The target is a Tlde1 domain-containing protein from Pseudomonadota.

Target sequence: MPWQYSQRTGQLTRGTGPVVGQGYSGRGVGQNNPQMQNQVGMGPIPTGSYSIGAPFHHSHAGGYTMRLTPDVGTDTQHRSGFMIHGDSTAHPGQASDGCIVLDRRVRVLIWNSGDRQINVVP

Its site combines a helix bearing arginines and hydrophobic side chains with neighboring strands and loops. The binder is a 90-residue helical minibinder.

Starting design: QQNTEEYDALYAKYVLGKFERLYQRARRQGNSRVARQVRRLKRRFLRVDRARRRILQSGLQRQNRPRWARLDARDDRIERRFDRLQRQLQ

The predicted pose of the binder on its target:
Amino acid sequence: MPWQYSQRTGQLTRGTGPVVGQGYSGRGVGQNNPQMQNQVGMGPIPTGSYSIGAPFHHSHAGGYTMRLTPDVGTDTQHRSGFMIHGDSTAHPGQASDGCIVLDRRVRVLIWNSGDRQINVVP
Amino acid sequence: QQNTEEYDALYAKYVLGKFERLYQRARRQGNSRVARQVRRLKRRFLRVDRARRRILQSGLQRQNRPRWARLDARDDRIERRFDRLQRQLQ
């Protein structure tokens, strides 16, 4: 059962089920704004299907970071480098240039579920 | 809240469940040393999780940013130890 992330609300669900967690994607006026998904460095992660990579320590994004690889057919709006990672300790709410920011407890749950697909929807 | 209930159900099944599965695997192999280490590691994991929940319940996460970062570091060490224990059992 794939995970689902809403650009507009930042809500994470398992399929169409109840909300499991909430985060954000993008920054400034582009944060959680579906109409700005084509804006490099500002808009949220574009809609589509992504495969979730194994957790690792990223030198800038921190521990338990997971890469998101667009599946065939996902239009990334010429953007790349998407991940799920944690919030900035120094600048909370400002950690995303288009990555999905979710609390560590939610990221740990995603990986341990065994479900390796996340669908981004508006 | 509904978010907390759904998260808790999945957390028990997948996150806590992984410790129990590794513990049982160690027991089936007769590896009491790894079994004890898995139990100890689960207790450490739960202590960190409780500390996070208290910070979230307080509504003071911004004031607790350094403590939150230290909890993240502890979780990273717990994950690395879990992986090492898992590899020891093959």

The binder's first helix lies against target Val20 and Leu109, while its second and third face target Arg105 and Arg104. All structures and outcomes here are computed, and none is measured. Each design is compared with the reference, the best so far, and substitutions are always in the binder.

## Proline at 52

Arg52, in the binder's second helix, rests on target Arg105, near the likewise positive Arg104. Does predicted binding rise after Arg52Pro?

No, it falls, and the binder has no reliable placement. Proline removes a like charge but probably disrupts the helix.

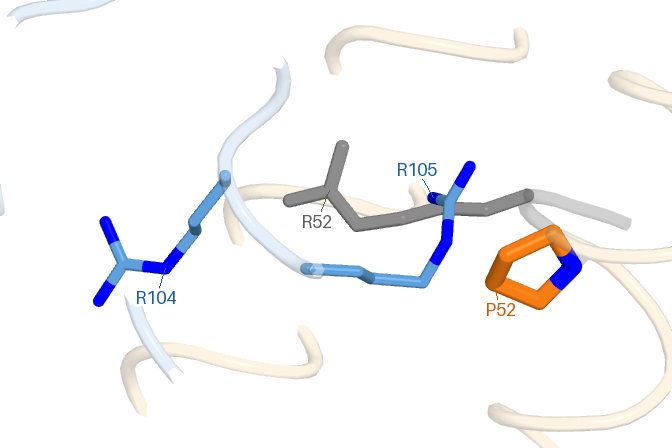
Arg52Pro beside target Arg104 and Arg105, with the old side chain gray, the new one orange and target residues blue. Each close-up shows one of several predicted models, with close polar atoms joined by dashes; the description keeps to bonds found in a majority of the models.

## Asparagine at 72

Asp72, in the binder's third helix, grazes target Arg104. Would Asp72Asn improve predicted binding?

Probably not; it looks worse, and the binder's position becomes uncertain. Losing a negative charge near the arginine may be responsible.

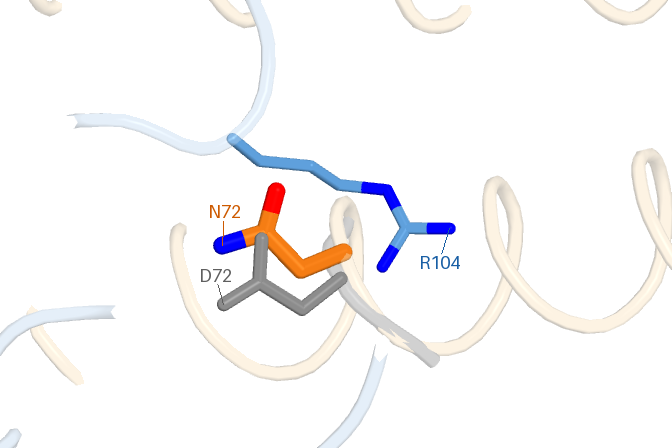
Asp72Asn near target Arg104.

## Tyrosine at 79

Glu79, farther along that helix, only brushes target Tyr64, Arg104 and Val108. True or false: Glu79Tyr is expected to outperform the reference?

False, it would underperform badly, with no dependable binding arrangement. A bulky, neutral ring may suit this positive neighborhood less than an acid does.

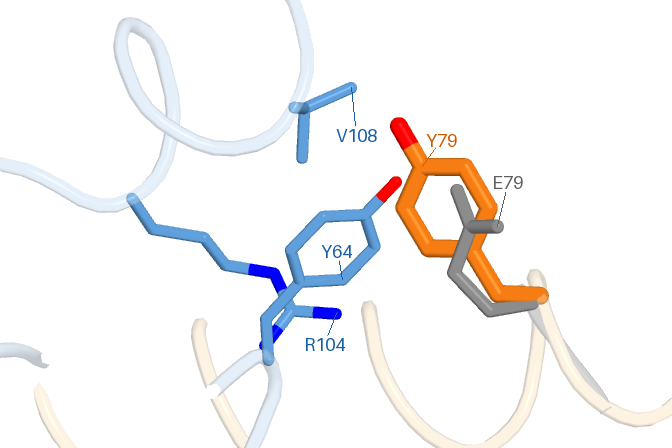
Glu79Tyr near target Tyr64, Arg104 and Val108.

## Tyrosine at 53

Arg53, in the binder's second helix, sits near the like charge of target Arg105. Is Arg53Tyr a gain or a loss for predicted binding?

Seemingly a loss, with no convincing placement. Removing repulsion might be expected to help, so the contacts leave this unexplained.

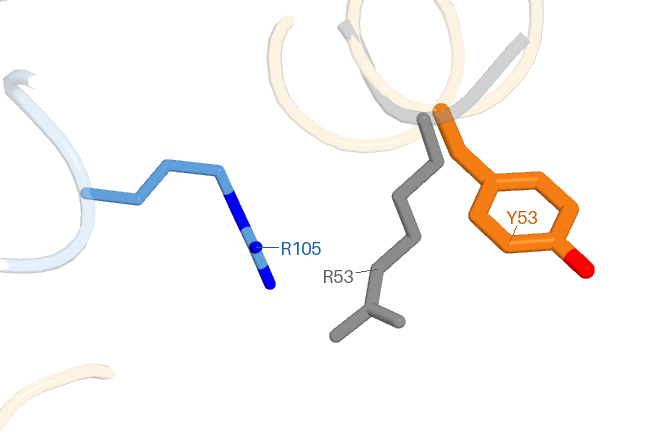
Arg53Tyr near target Arg105.

## Positions 52 and 68

Binder Arg52 lies on target Arg105 near Arg104, and third-helix Trp68 skims target Asp103. Does predicted binding rise after Arg52Tyr with Trp68Ile?

Yes, it rises greatly, and this design becomes the reference. Tyr52 rests on Arg105, Ile68 makes no lasting contact, and binder Asn3 now meets target Pro18. Keeping the packing without the repulsion plausibly helps, but neither substitution can be credited alone.

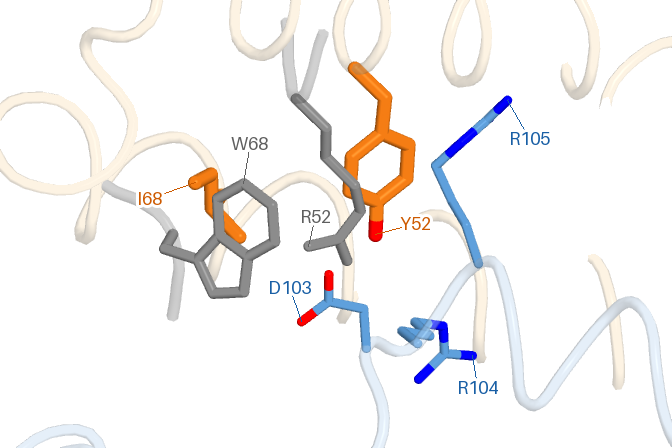
Arg52Tyr and Trp68Ile with target Asp103, Arg104 and Arg105.

## Position 72 beside the new pair

Binder Asp72 now lies against target Arg104. Would Asp72Asn improve predicted binding in this setting?

Probably not; it looks worse. Asn72 still touches Arg104, while binder Glu6 loses target Val20. Since the two side chains are similar in shape, charge likely matters.

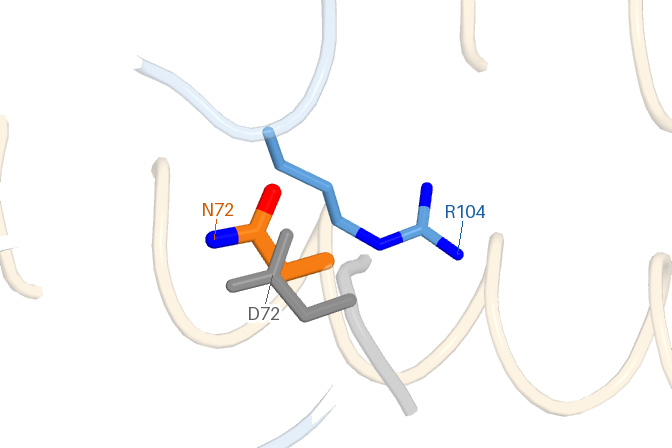
Asp72Asn beside target Arg104.

## Alanine at 52

Binder Tyr52 rests on target Arg105. True or false: Tyr52Ala is expected to outperform the reference?

False, it would underperform. Ala52 still touches Arg105, but the binder shifts, and its Gln2 and Asn3 lose hydrogen bonds to the backbone of target Val20 and Val19. New contacts elsewhere apparently fail to compensate. The ring seems to contribute something beyond being uncharged.

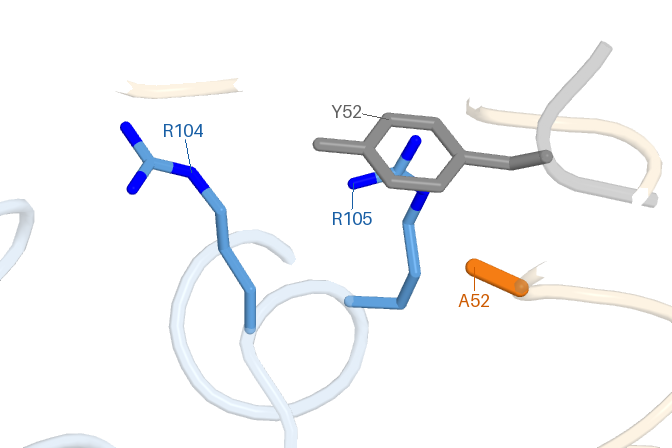
Tyr52Ala beside target Arg104 and Arg105.

## Glutamate at 75

Asp75, in the binder's third helix, presses against target Arg104 and forms a salt bridge with it. Is Asp75Glu a gain or a loss for predicted binding?

Seemingly a gain, so Glu75 joins the reference. It keeps the bridge without the close packing. Binder Val15 gains target Asn112, though Gln2 and Asn3 lose touch with target Val20 and Pro18. The longer acid may reach the arginine at a more comfortable spacing.

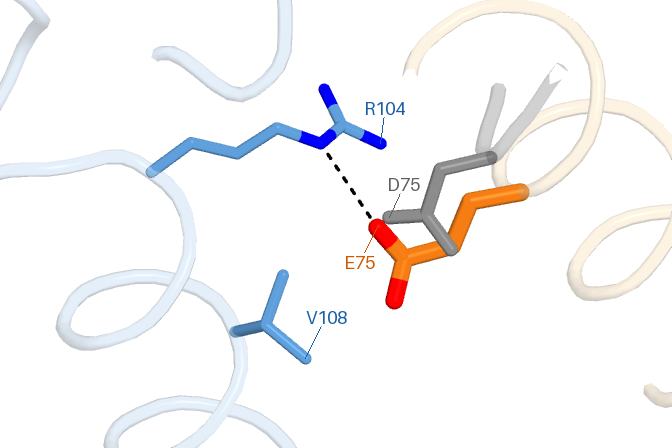
Asp75Glu with target Arg104 and Val108.

## Positions 4 and 14

Near the binder's N-terminus, Thr4 hydrogen-bonds to the backbone of target Val19. In the same helix, Tyr14 hydrogen-bonds to target Arg14 and nestles against it, Leu109, Asn112 and Ser113. Does predicted binding rise after Thr4Ile with Tyr14Ile?

No, it stays about flat, and neither is kept. Ile4 lies on target Val19 and Gly21, while Ile14 has no stable contact. The binder shifts, and its Asp8 forms a salt bridge with target Arg105. Gains and losses may cancel.

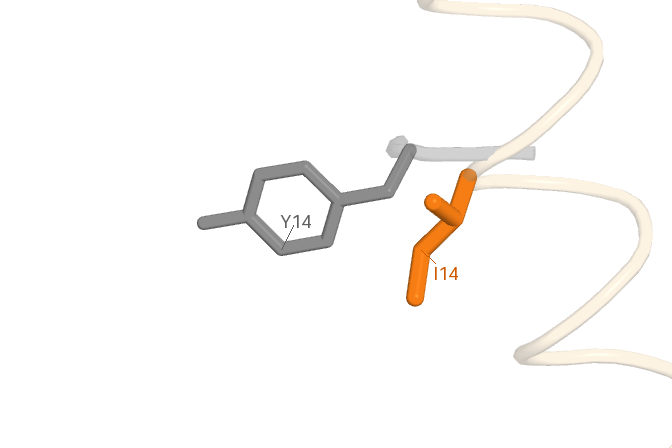
The Tyr14Ile substitution, with no target residue near enough to draw.

## Leucine at 72

Binder Asp72 now both touches target Arg104 and forms a salt bridge with it. Would Asp72Leu improve predicted binding?

Probably not; it looks far worse, and no trustworthy placement emerges. Leucine offers the arginine neither charge nor side-chain hydrogen bonds, which may explain a larger drop than with asparagine.

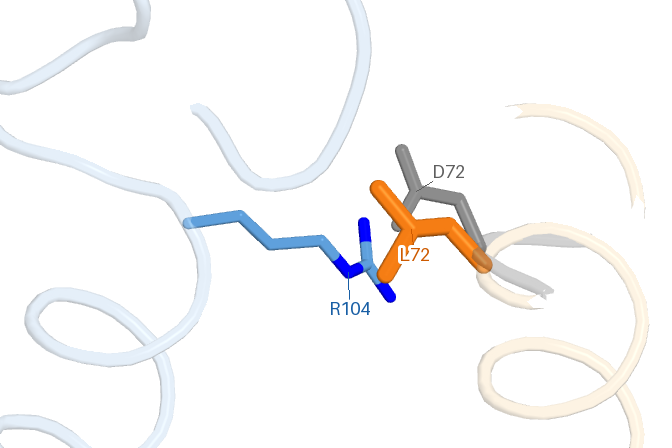
Asp72Leu near target Arg104.

## Leucine at 2

Gln2, in the binder's N-terminal loop, has no lasting target contact in the reference. True or false: Gln2Leu is expected to outperform it?

True, it would, and Leu2 is carried forward. It lies across target Val19, Val20 and Gly21, while binder Asn3 regains target Pro18 and a backbone hydrogen bond with Val19. A hydrophobic side chain on this nonpolar stretch probably anchors the terminus.

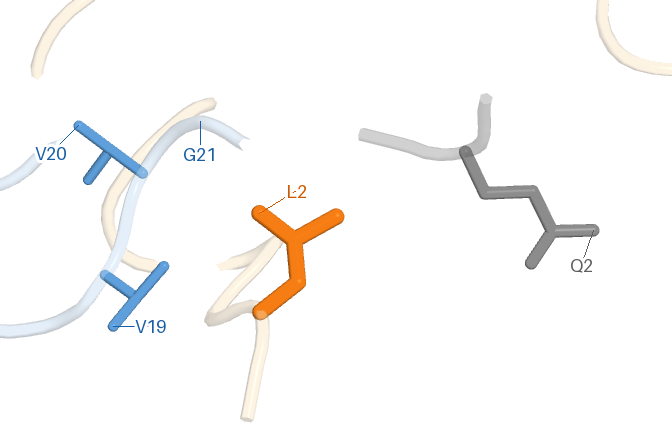
Gln2Leu with target Val19, Val20 and Gly21.

## Positions 53 and 62

Binder Arg53 remains near positive target Arg105, and third-helix Arg62 has no regular target contact. Is Arg53Tyr with Arg62Ile a gain or a loss for predicted binding?

Seemingly a large loss. Tyr53 only grazes Arg105, and Ile62 finds no partner. The binder shifts, pulling its Asn3 and Glu6 off target Pro18. Arg53Tyr also fared worse alone, but the share due to each substitution here is unknown.

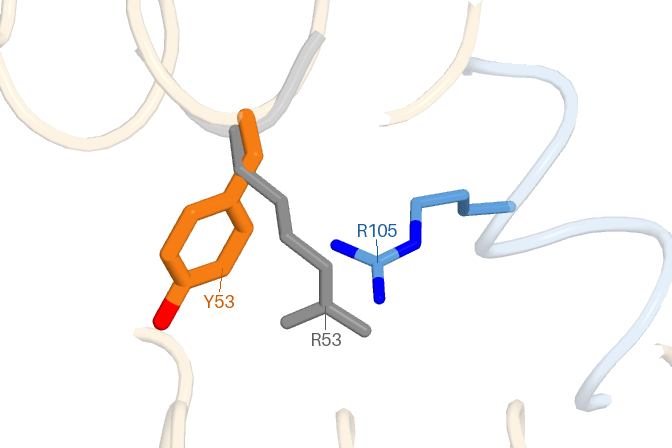
Arg53Tyr beside target Arg105.

## Isoleucine at 14

Binder Tyr14 still spans target Arg14, Leu109, Asn112 and Ser113. Does predicted binding rise after Tyr14Ile alone?

No, it falls. Ile14 makes no steady contact, and the binder sits differently. Isoleucine lacks tyrosine's reach and its hydrogen bond to Arg14. The earlier tie may have reflected compensation by Ile4, though that reference also lacked Leu2.

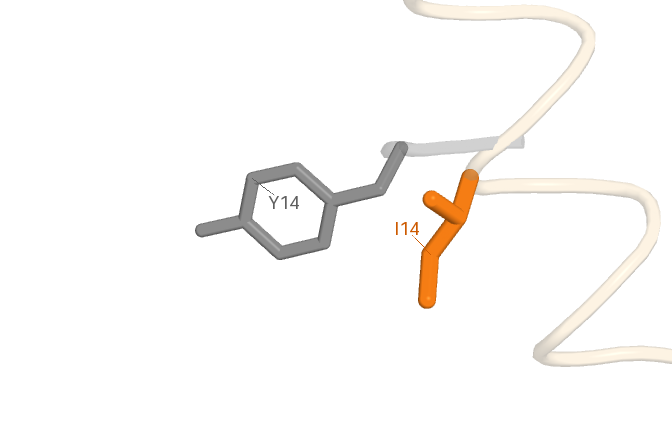
Tyr14Ile, with no target residue close enough to show.

## Aspartate at 75

Binder Glu75 forms a salt bridge with target Arg104. Would Glu75Asp improve predicted binding?

Probably not; it looks worse. Asp75 keeps the bridge and presses against Arg104, but binder Asp72 loses its own bridge there. The longer side chain may let the acids share the arginine more easily.

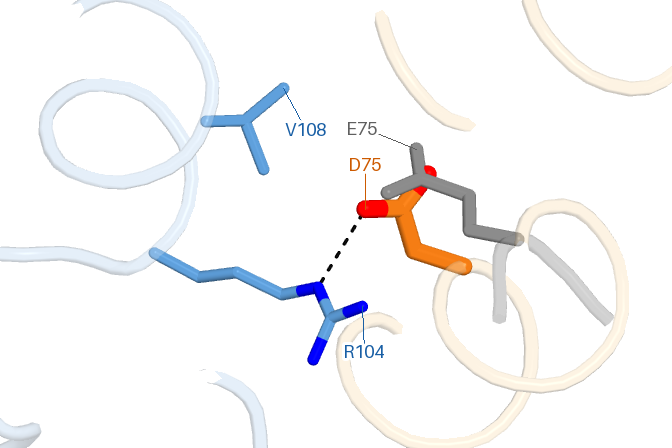
Glu75Asp with target Arg104 and Val108.

## Aspartate at 14

Binder Tyr14 hydrogen-bonds to target Arg14 and covers the nearby helix surface. True or false: Tyr14Asp is expected to outperform the reference?

False, it would underperform. Asp14 finds no steady partner, and the binder adopts another arrangement. Although its charge complements Arg14, it is probably too short and polar to replace the ring.

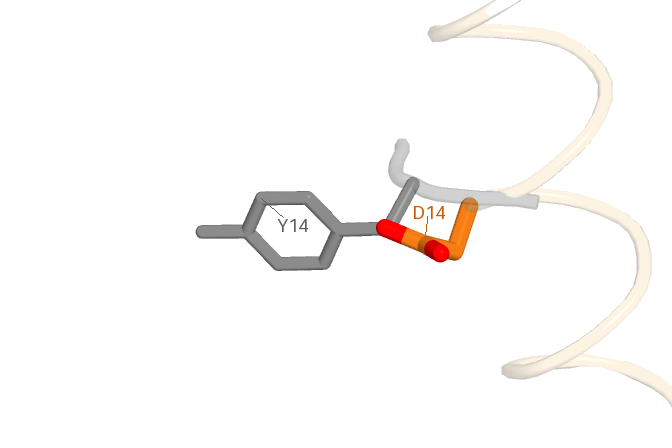
Tyr14Asp, with no target residue within drawing range.

## Phenylalanine at 10

Leu10, in the binder's first helix, rests on target Leu109. Is Leu10Phe a gain or a loss for predicted binding?

Seemingly a large loss. Phe10 touches target Arg14 and Val20 as well as Leu109, but binder Tyr14 loses Leu109 and Asp72 loses its bridge to target Arg104. Despite added contacts, the larger ring may crowd the interface.

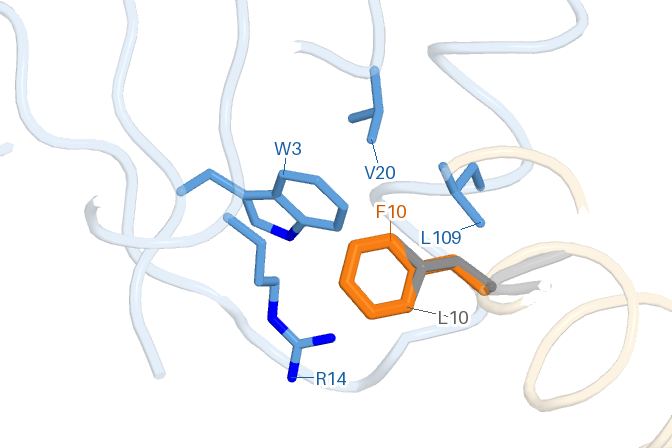
Leu10Phe among target Trp3, Arg14, Val20 and Leu109.

## What this target wants

The best design carries Gln2Leu, Arg52Tyr, Trp68Ile and Asp75Glu. It is predicted to bind far better than the start, with a confidently modelled interface.

Final design: QLNTEEYDALYAKYVLGKFERLYQRARRQGNSRVARQVRRLKRRFLRVDRAYRRILQSGLQRQNRPRIARLDAREDRIERRFDRLQRQLQ

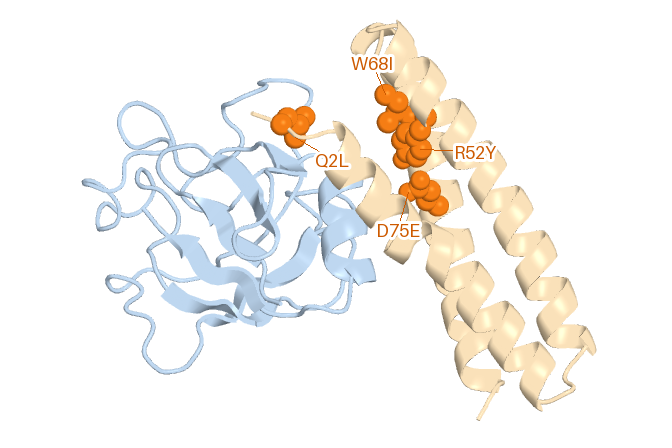
The final complex, with the target pale blue, the binder pale orange and side chains that differ from the start as orange spheres.

The predictions favor a hydrophobic binder residue at 2 against target Val19 to Gly21, leucine over phenylalanine at 10 against target Leu109, and tyrosine at 14 reaching target Arg14. Binder Tyr7, Val15 and Lys18 also line the target helix, though they are untested.

Around target Arg104, the predictions favor acids: aspartate at binder position 72 and the longer glutamate at 75, alongside untested Asp76. Binder Glu79, which now hydrogen-bonds to target Tyr64, is also worth keeping. Near target Arg105, which pairs with binder Asp49, they favor tyrosine at 52, although its direct contact does not persist in the final model.

They disfavor neutralizing Asp72, proline or alanine at 52, and tyrosine at 53 or 79. Neither removing a like charge nor adding contacts guarantees better predicted binding.